Scientist: The starting design is a nanobody against a cupin type-2 domain-containing protein from Rhodobacterales, possibly just one domain of it.

The target sequence is: MMIMQPGSKSSLRHWHETEDEFVMVTQGELVLVTDERETTVRPGDCATFAAGDTNGHHLINRSQTEARFLVVGTKVEKDVCTYSDVDLRVEINGENDRFTRKDGTDLK

The nanobody sequence is: QVQLQESGGGLVQAGGSLRLSCVASGRTFRKRAYVWFRQAPGKERKFVAAIYKDGSYYAESVKGRFTISRDNAKNTVHLQMNSLKPEDTAVYYCHSMLPGKYDDYWGKGTQVTVSS

A model of the two together, with the target as the first chain:
């Protein structure tokens, strides 16, 4: 379970190639930000993000109180996480995680 | 919980150098990725450099001029900025994250101003 202070963001906005994600607000009020819109979400509201769906997402606490959400993802051995608002991508492969550009190129 | 404190900003002439530091609290320093972002007035926050384990990565605009490094013994990340240009003027933010997870932290930022 994630705890979010006023003004905080859950992460950089992102999507996963192989991990499915489920989020549900459990306390307070958050804003779900996707490629298309910002949606106010309250306790009991949930959202899902299927593996490979390029709709980048994260949560923002724009309220003046603490908020909380549950996050559940499928357990995968390998994944790629792409960050929607920066030219940053991470290959997740156990001990060999590495950052790349979105086109997959390495700076080295 | 992670708290981040940036330092080392200031006013510098074009062509000069600055070294930024980000001191992180917490026991998970070695497991986390650290990213420098910068935000010019009226602009969005932009990626500058990242370090994760022994790998580093740079925005094209700073490649060859900036070097990110970390000192695991002191829980500190550095950004060595050489050959500074007026375009590098921004507030520089340290960002801590677990790759592919929700659990990120930001510092308050340190101002870098490069005069021509």
């Amino acid at each position: 379970m994630m705890i979010m202070q006023p003004g905080s963001k859950s992460s950089l906005r992102h999507w996963h190639e192989t991990e499915d994600e489920f989020v549900m607000v459990t306390q307070g009020e958050l804003v779900l930000v996707t490629d298309e819109r910002e949606t106010t979400v309250r306790p009991g509201d949930c959202a899902t993000f299927a593996a490979g769906d390029t709709n980048g997402h994260h949560l923002i606490n724009r309220s003046q109180t603490e908020a909380r959400f549950l996050v559940v993802g499928t357990k995968v051995e390998k994944d790629v996480c792409t960050y929607s608002d920066v030219d940053l991508r991470v290959e997740i492969n156990g001990e060999n995680d590495r950052f790349t550009r979105k086109d997959g190129t390495d700076l080295k | 919980q992670v708290q981040l404190q940036e330092s080392g900003g200031g006013l510098v002439q074009a062509g000069g150098s600055l070294r930024l530091s980000c001191v992180a609290s917490g026991r998970t320093f070695r497991k986390r990725a650290y990213v420098w972002f910068r935000q010019a007035p009226g602009k969005e926050r932009k990626f500058v450099a990242a370090i994760y384990k022994d790998g580093s990565y740079y925005a094209e605009s700073v490649k060859g001029r900036f070097t990110i490094s970390r000192d695991n013994a002191k829980n500190t990340v550095h950004l060595q900025m050489n050959s500074l240009k007026p375009e590098d003027t921004a507030v520089y933010y340290c960002h801590s994250m677990l790759p592919g997870k929700y659990d990120d932290y930001w510092g308050k930022g340190t101002q870098v101003t490069v005069s021509s």

Numbering runs sequentially along each chain, with no antibody scheme. How does the binder sit?

Colleague: Every structure and outcome here is a computed prediction, not a laboratory measurement. In CDR3, binder Tyr102 nestles among target residues including His14, Phe69 and Val71, and hydrogen-bonds to Glu21 and His57. Binder Ala33, Tyr52, Met97 and Pro99 gather around target Phe99, while framework residues Phe37 and Phe47 together cover target Leu12, Val86 and Leu88.

Scientist: Binder Tyr57, in CDR2, lies against target Leu88, Arg101 and Leu107 and hydrogen-bonds to the Asp87 backbone. Does Tyr57Gly give better affinity?

Colleague: No, poorer predicted affinity. Glycine only grazes target Leu107 and Lys108, probably leaving this partly hydrophobic patch uncovered.

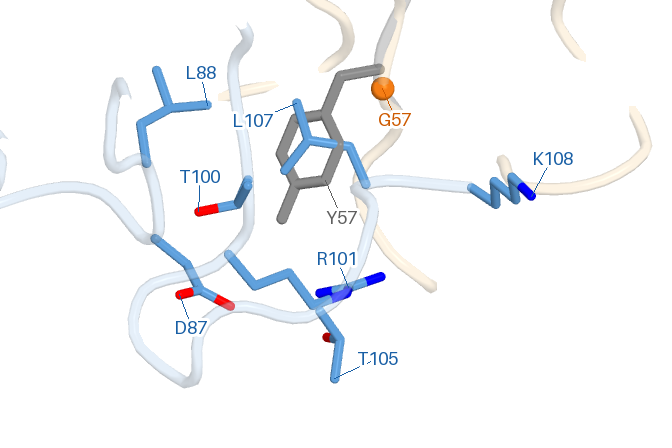
Tyr57Gly near target Asp87, Leu88, Arg101 and Leu107, with the old side chain gray, the new one orange and target residues blue. The close-ups each come from a single predicted structure, whose polar contacts are dashed; only those that persist from model to model count as bonds in the text.

Scientist: Binder Tyr52, also in CDR2, touches target Asp97 and Phe99 and hydrogen-bonds to the former. Does Tyr52Glu make the binder less sticky?

Colleague: Yes, less sticky in the prediction. Glutamate still reaches target Phe99, but the Asp97 bond goes, and binder Tyr57 loses several contacts. A negative charge beside an aspartate is likely unwelcome.

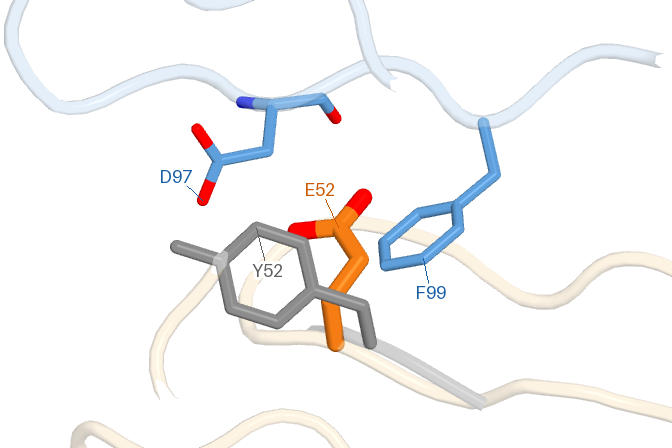
Tyr52Glu beside target Asp97 and Phe99.

Scientist: Binder Asp103, in CDR3, just brushes target Met2 and Ser10. Is Asp103Ile tighter or looser?

Colleague: Looser, as modelled. Isoleucine rests on target Met2, but binder Tyr57 lets go of target Asp87, Leu88 and Arg101. Those distant losses may outweigh the local gain.

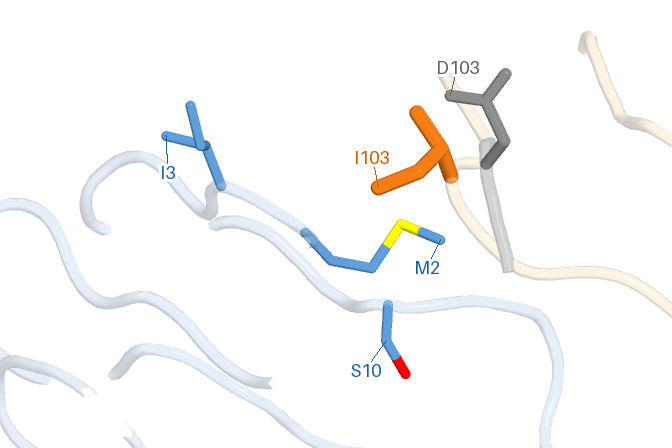
Asp103Ile near target Met2, Ile3 and Ser10.

Scientist: Binder Pro99, in CDR3, leans on target Val90 and Phe99. How does Pro99Ala alter the interaction?

Colleague: The predicted interaction is greatly diminished, and no reliable pose emerges. The loop may be sensitive to backbone geometry here, though there are no contacts to confirm that.

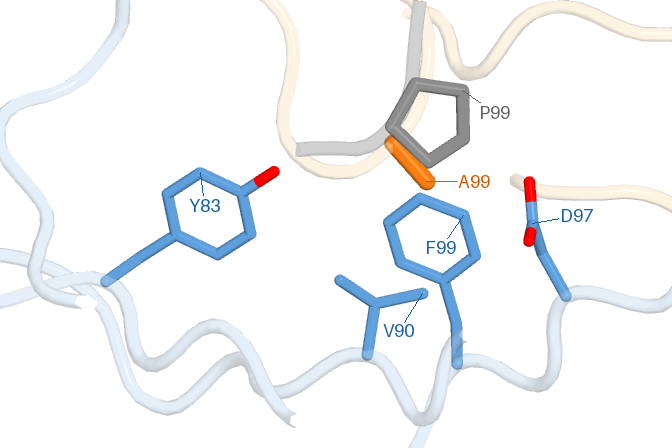
Pro99Ala near target Tyr83, Val90, Asp97 and Phe99.

Scientist: Back to binder Tyr57, on the target patch around Leu88 and Leu107. What is the expected outcome of Tyr57Thr?

Colleague: Probably unchanged binding, so the starting design stays. Threonine keeps both leucine contacts, although the bond to target Asp87 goes, as does binder Tyr52's bond to Asp97. Given the glycine result, a small side chain apparently suffices where none does not.

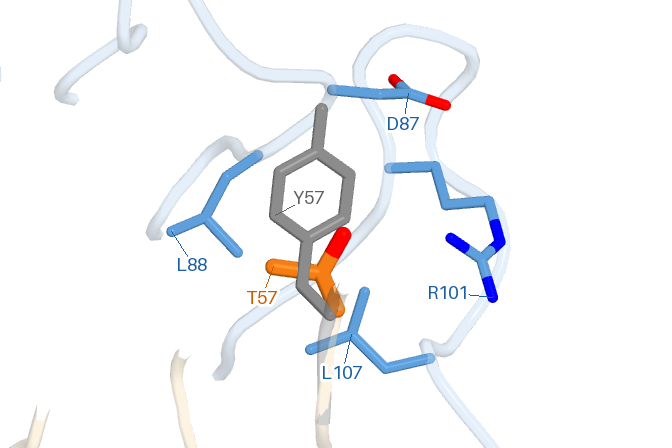
Tyr57Thr near target Leu88 and Leu107, with the old binder laid onto the new pose.

Scientist: Binder Tyr57 covers that leucine patch, Pro99 meets target Val90 and Phe99, and Asp104 touches target Ser11. Does Tyr57Thr/Pro99Gly/Asp104Pro give better affinity?

Colleague: Yes, better predicted affinity, and this becomes the working design. The pose shifts. Binder Gly99 makes a backbone hydrogen bond to target Asp97, Pro104 settles on target Met2 and Met4, and Thr57 only skims Leu107. In the binder framework, Glu44 forms a salt bridge with target Arg62, and Arg45 bonds to the Gly7 backbone. The added contacts plausibly help, but this mutant cannot credit any single change.

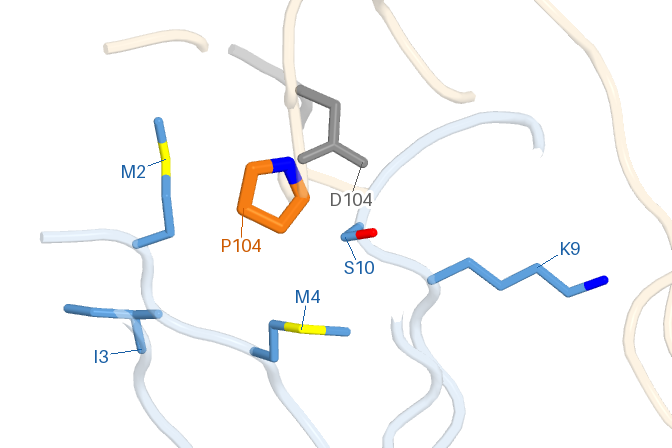
Asp104Pro near target Met2, Met4 and Ser10, with the old binder laid onto the new pose.

Scientist: Now binder Tyr52 touches target Leu88, Phe99 and Leu107, Thr57 skims Leu107, and Asp103 pairs backbones with target Ser10. Is Tyr52Lys/Thr57Ile/Asp103Tyr less sticky?

Colleague: Yes, predicted to be far less sticky. Binder Lys52 keeps only target Phe99, Ile57 meets Phe99 and Leu107, and Tyr103 trades the Ser10 bond for contact with Met2. The pose moves, and binder Glu44 and Arg45 lose their new links. Those losses may matter, but the blame can't be divided.

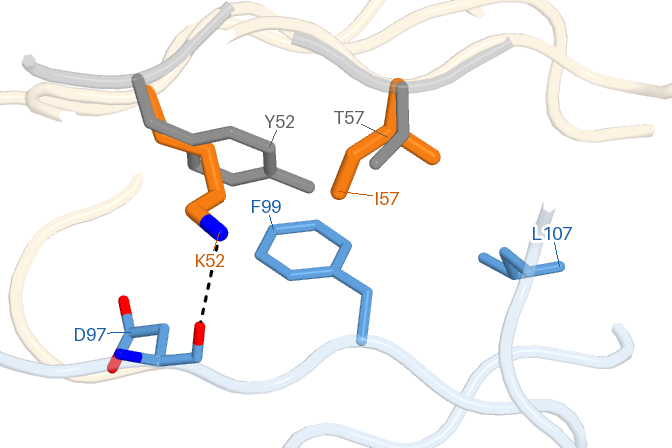
Tyr52Lys and Thr57Ile near target Asp97, Phe99 and Leu107, with the old binder laid onto the new pose.

Scientist: The backbone of binder Gly100, in CDR3, hydrogen-bonds to target His16 and Tyr83. Is Gly100Trp tighter or looser than the working design?

Colleague: Much looser in the prediction, with no dependable pose. With the backbone so close to the target, there is probably no room for tryptophan.

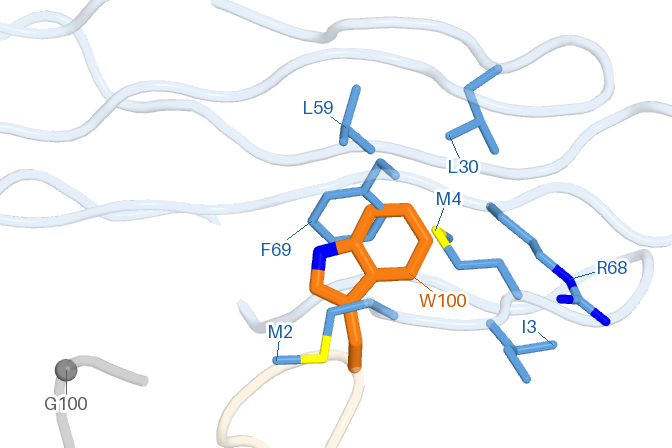
Gly100Trp laid onto the earlier design's pose, with target residues including Met2, Met4 and Phe69.

Scientist: Binder Tyr102 fills the pocket lined by target His14, Val23, Phe69 and Val71, bonding to Glu21 and His57. What does Tyr102Leu do to the interaction?

Colleague: It is expected to diminish sharply. Leucine touches only target Ser11, the pose shifts, and binder Met97 leaves target Leu12 and Tyr83. A new salt bridge from binder Lys101 to target Glu19 doesn't compensate. Leucine seems to lack the reach and flat shape this pocket suits.

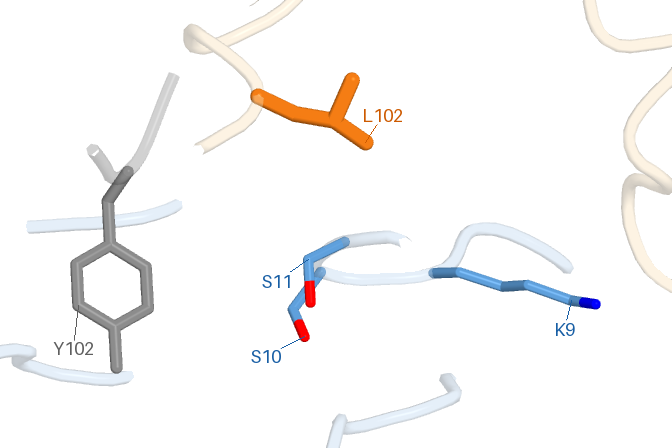
Tyr102Leu near target Lys9, Ser10 and Ser11, with the old binder laid onto the new pose.

Scientist: Take binder Gly100 again, with its backbone bonds to target His16 and Tyr83. What is expected of Gly100Pro?

Colleague: Probably much weaker binding, and the binder gets no trustworthy placement. Proline restricts the backbone and has no amide hydrogen to donate. With tryptophan also faring badly, the position may need glycine's small size or flexibility.

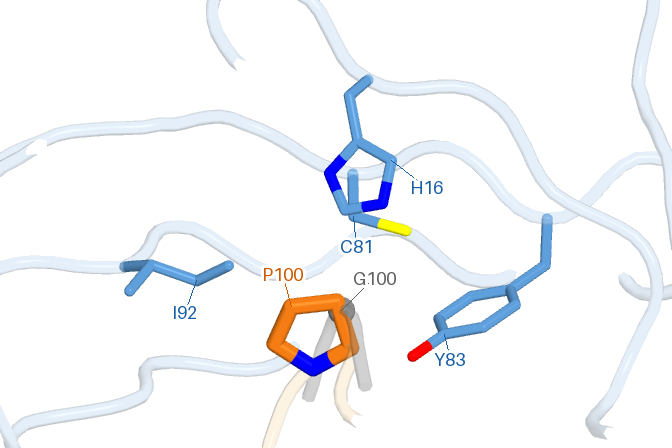
Gly100Pro near target His16, Cys81, Tyr83 and Ile92.

Scientist: Binder Leu98 grazes target Tyr83 and Asp97, Tyr102 occupies its pocket, and Asp103 bonds to the target Ser10 backbone. Does Leu98Tyr/Tyr102Val/Asp103Ser improve affinity?

Colleague: No, predicted affinity is far poorer. The pose shifts, and binder Val102 reaches only target Ser11. Binder Tyr98 hardly meets target Glu95 and Asp97, and Ser103 loses the Ser10 bond. The vacated pocket echoes the leucine mutant and is a likely cause, though the other changes may contribute.

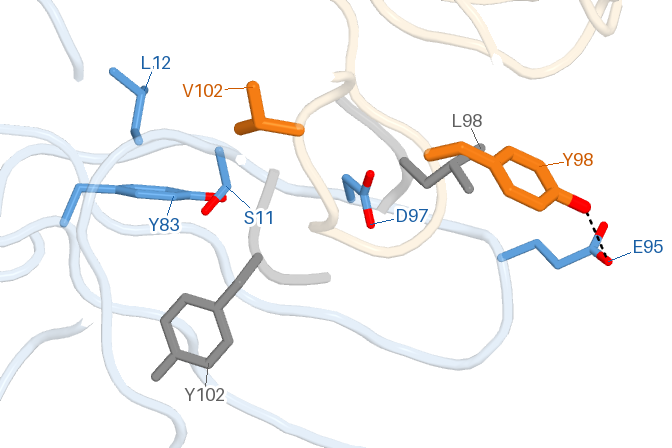
Tyr102Val and Leu98Tyr with target Ser11, Tyr83, Glu95 and Asp97, the old binder laid onto the new pose.

Scientist: Binder Ala33, in CDR1, rests on target Phe99. Does Ala33Val make the binder less sticky?

Colleague: No, it is predicted to be stickier, and Val33 joins the working design. Valine touches the same ring, and its extra methyl groups may fill the space better. Meanwhile binder Phe37 gains target Lys9, and binder Met97 slips off Phe99.

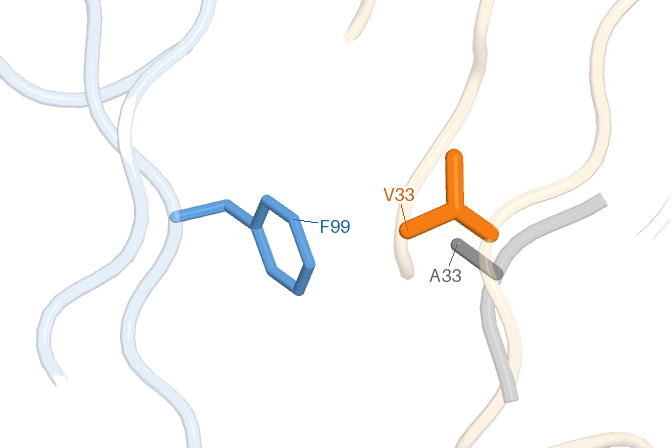
Ala33Val beside target Phe99.

Scientist: Binder Gly55, in CDR2, makes only glancing contact with target Leu107 and Lys108. Is Gly55Trp tighter or looser?

Colleague: Far looser, as computed. Tryptophan lies on target Leu88 and Leu107, but neighbouring binder Ser56 loses its hydrogen bonds to the Lys108 backbone. The bulk probably disturbs the close fit those bonds require.

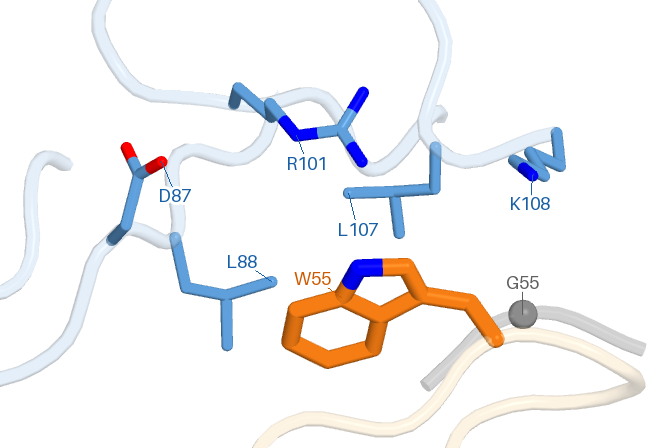
Gly55Trp near target Leu88, Arg101, Leu107 and Lys108.

Scientist: Binder Met97, in CDR3, now touches target Leu12 and Tyr83. How does Met97Phe affect the interaction?

Colleague: The modelled interaction is enhanced, so Phe97 enters the working design. It keeps both contacts and also reaches target Phe99. A broad, rigid ring seems to span this hydrophobic, aromatic cluster better than methionine.

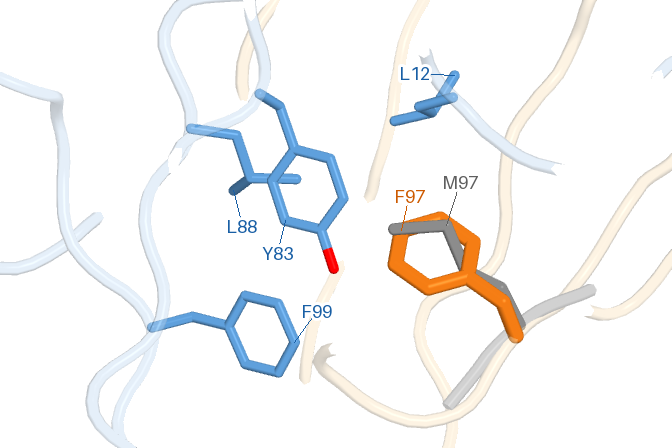
Met97Phe among target Leu12, Tyr83, Leu88 and Phe99.

Scientist: Binder Tyr102 still sits among target His14, Phe69 and Val71, with a hydrogen bond to Glu21. What is the expected outcome of Tyr102Phe?

Colleague: Probably unchanged binding, and tyrosine stays. Phenylalanine gives up the hydrogen bond but occupies the same pocket, also touching target Val23. Set beside leucine, this suggests the ring matters much more than the hydroxyl.

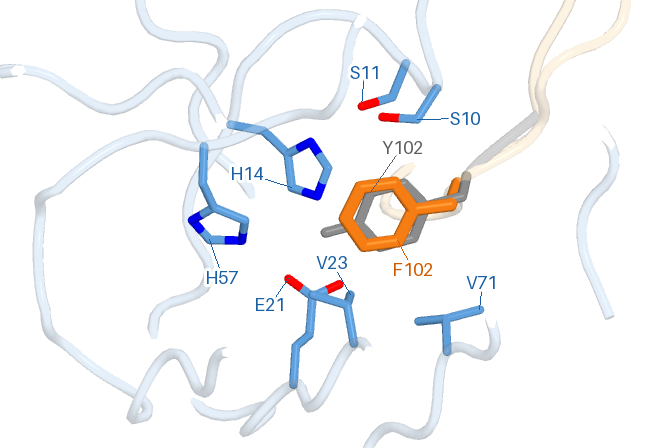
Tyr102Phe among target His14, Glu21, Val23, His57 and Val71.

Scientist: Binder Gly99 bonds through its backbone to target Asp97. Does restoring proline, Gly99Pro, give better affinity?

Colleague: No, poorer predicted affinity. Proline touches target Phe99 but loses that bond, and binder Arg45, Tyr52 and Ser56 each lose a hydrogen bond too. This isolates a benefit of glycine in the working design. Since alanine fared badly earlier despite having an amide hydrogen, glycine's flexibility or size probably counts alongside the bond.

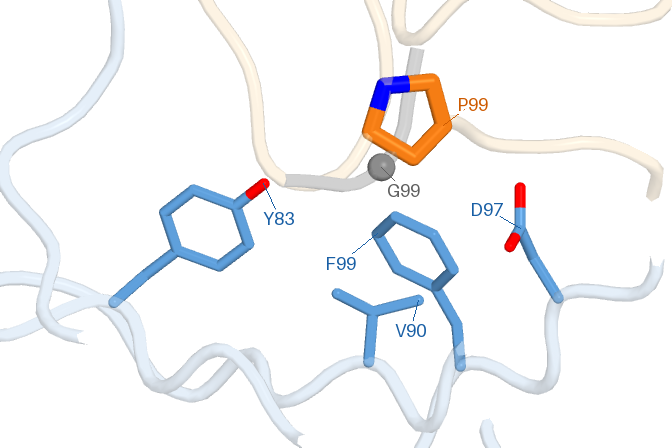
Gly99Pro near target Tyr83, Val90, Asp97 and Phe99.

Scientist: Binder Leu98 now has no consistent contact with the target. Is Leu98Ile less sticky?

Colleague: No, about equally sticky in the prediction, so leucine remains. Isoleucine just brushes target Asp97, and small losses at binder Glu44 and Tyr52 have no evident cost. This side chain probably contributes little directly.

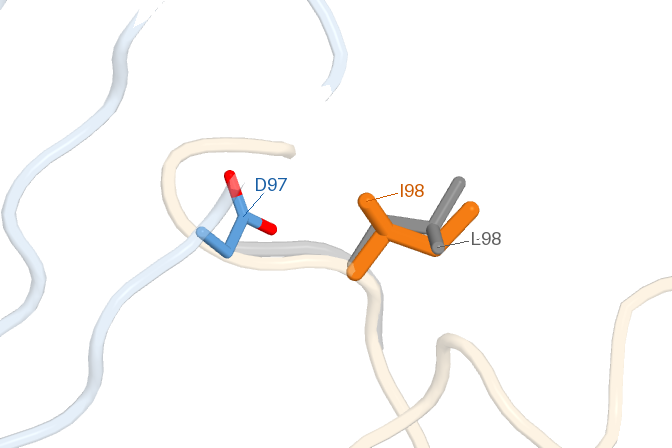
Leu98Ile near target Asp97.

Scientist: Binder Ser56, in CDR2, hydrogen-bonds through its backbone to target Arg101, and through both backbone and side chain to Lys108. Is Ser56Thr tighter or looser?

Colleague: Neither; predicted affinity roughly matches the working design, which keeps serine. Threonine preserves all those bonds, presumably because it also carries a hydroxyl.

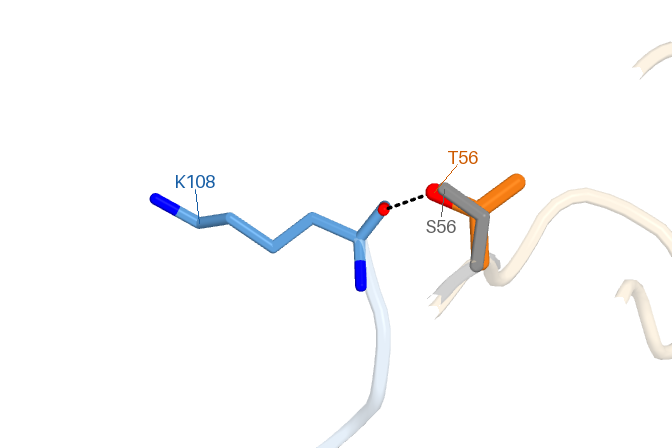
Ser56Thr beside target Lys108.

Scientist: Binder Ser56 holds those bonds, Phe97 spans target Leu12, Tyr83 and Phe99, and Pro104 covers target Met2 and Met4. How does Ser56Val/Phe97Pro/Pro104Leu alter the interaction?

Colleague: The predicted interaction is greatly diminished. Binder Val56 loses the hydrogen bonds and Pro97 retains only target Leu12, while Leu104 keeps both methionines and adds Ser10. The missing hydroxyl and ring are plausible causes, but this mutant doesn't separate the changes.

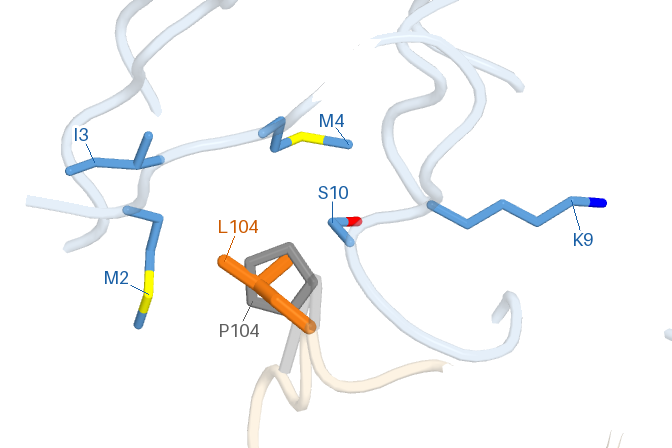
Pro104Leu near target Met2, Met4 and Ser10.

Scientist: Which design comes out best overall?

Colleague: The one carrying Ala33Val/Tyr57Thr/Met97Phe/Pro99Gly/Asp104Pro. It is predicted to bind far better than the start, with a confidently modelled interface.

Its sequence is: QVQLQESGGGLVQAGGSLRLSCVASGRTFRKRVYVWFRQAPGKERKFVAAIYKDGSTYAESVKGRFTISRDNAKNTVHLQMNSLKPEDTAVYYCHSFLGGKYDPYWGKGTQVTVSS

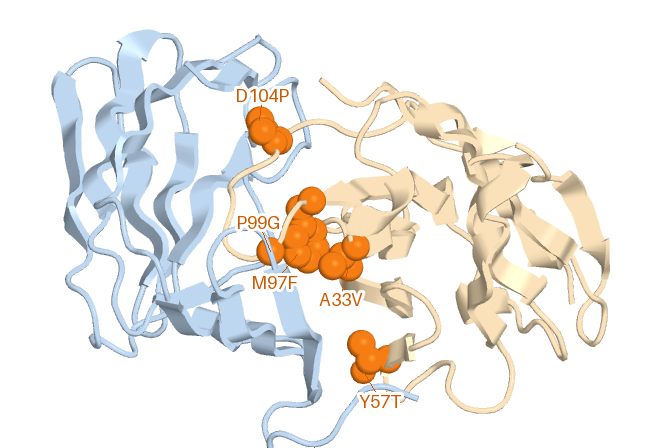
The whole final complex, with the target pale blue, the binder pale orange and side chains that differ from the start as orange spheres.

Scientist: So what does this target want from a binder?

Colleague: The predictions favor an aromatic ring, tyrosine or phenylalanine, at binder position 102, in the pocket by target His14, Phe69 and Val71. They favor hydrophobic cover around target Phe99, from binder Val33, Tyr52 and Phe97, with the last also reaching target Leu12 and Tyr83. Glycines at binder 99 and 100 appear to let the backbone bond to target Asp97 and Tyr83. Glycine at 55 and serine or threonine at 56 suit the close approach to target Lys108.

Binder Pro104 on the target's N-terminal methionines, Glu44 on Arg62 and Arg45 on Gly7 and Lys9 extend the interface, though their separate worth is untested. Binder position 57 accepts tyrosine or threonine, and 98 leucine or isoleucine.

The predictions disfavor an aliphatic side chain at binder 102, glutamate at 52, glycine at 57, isoleucine at 103, alanine at 99, proline at 100, and tryptophan at 55 or 100. Extra hydrophobic contact tends not to pay when it costs the binder its backbone hydrogen bonds with this target.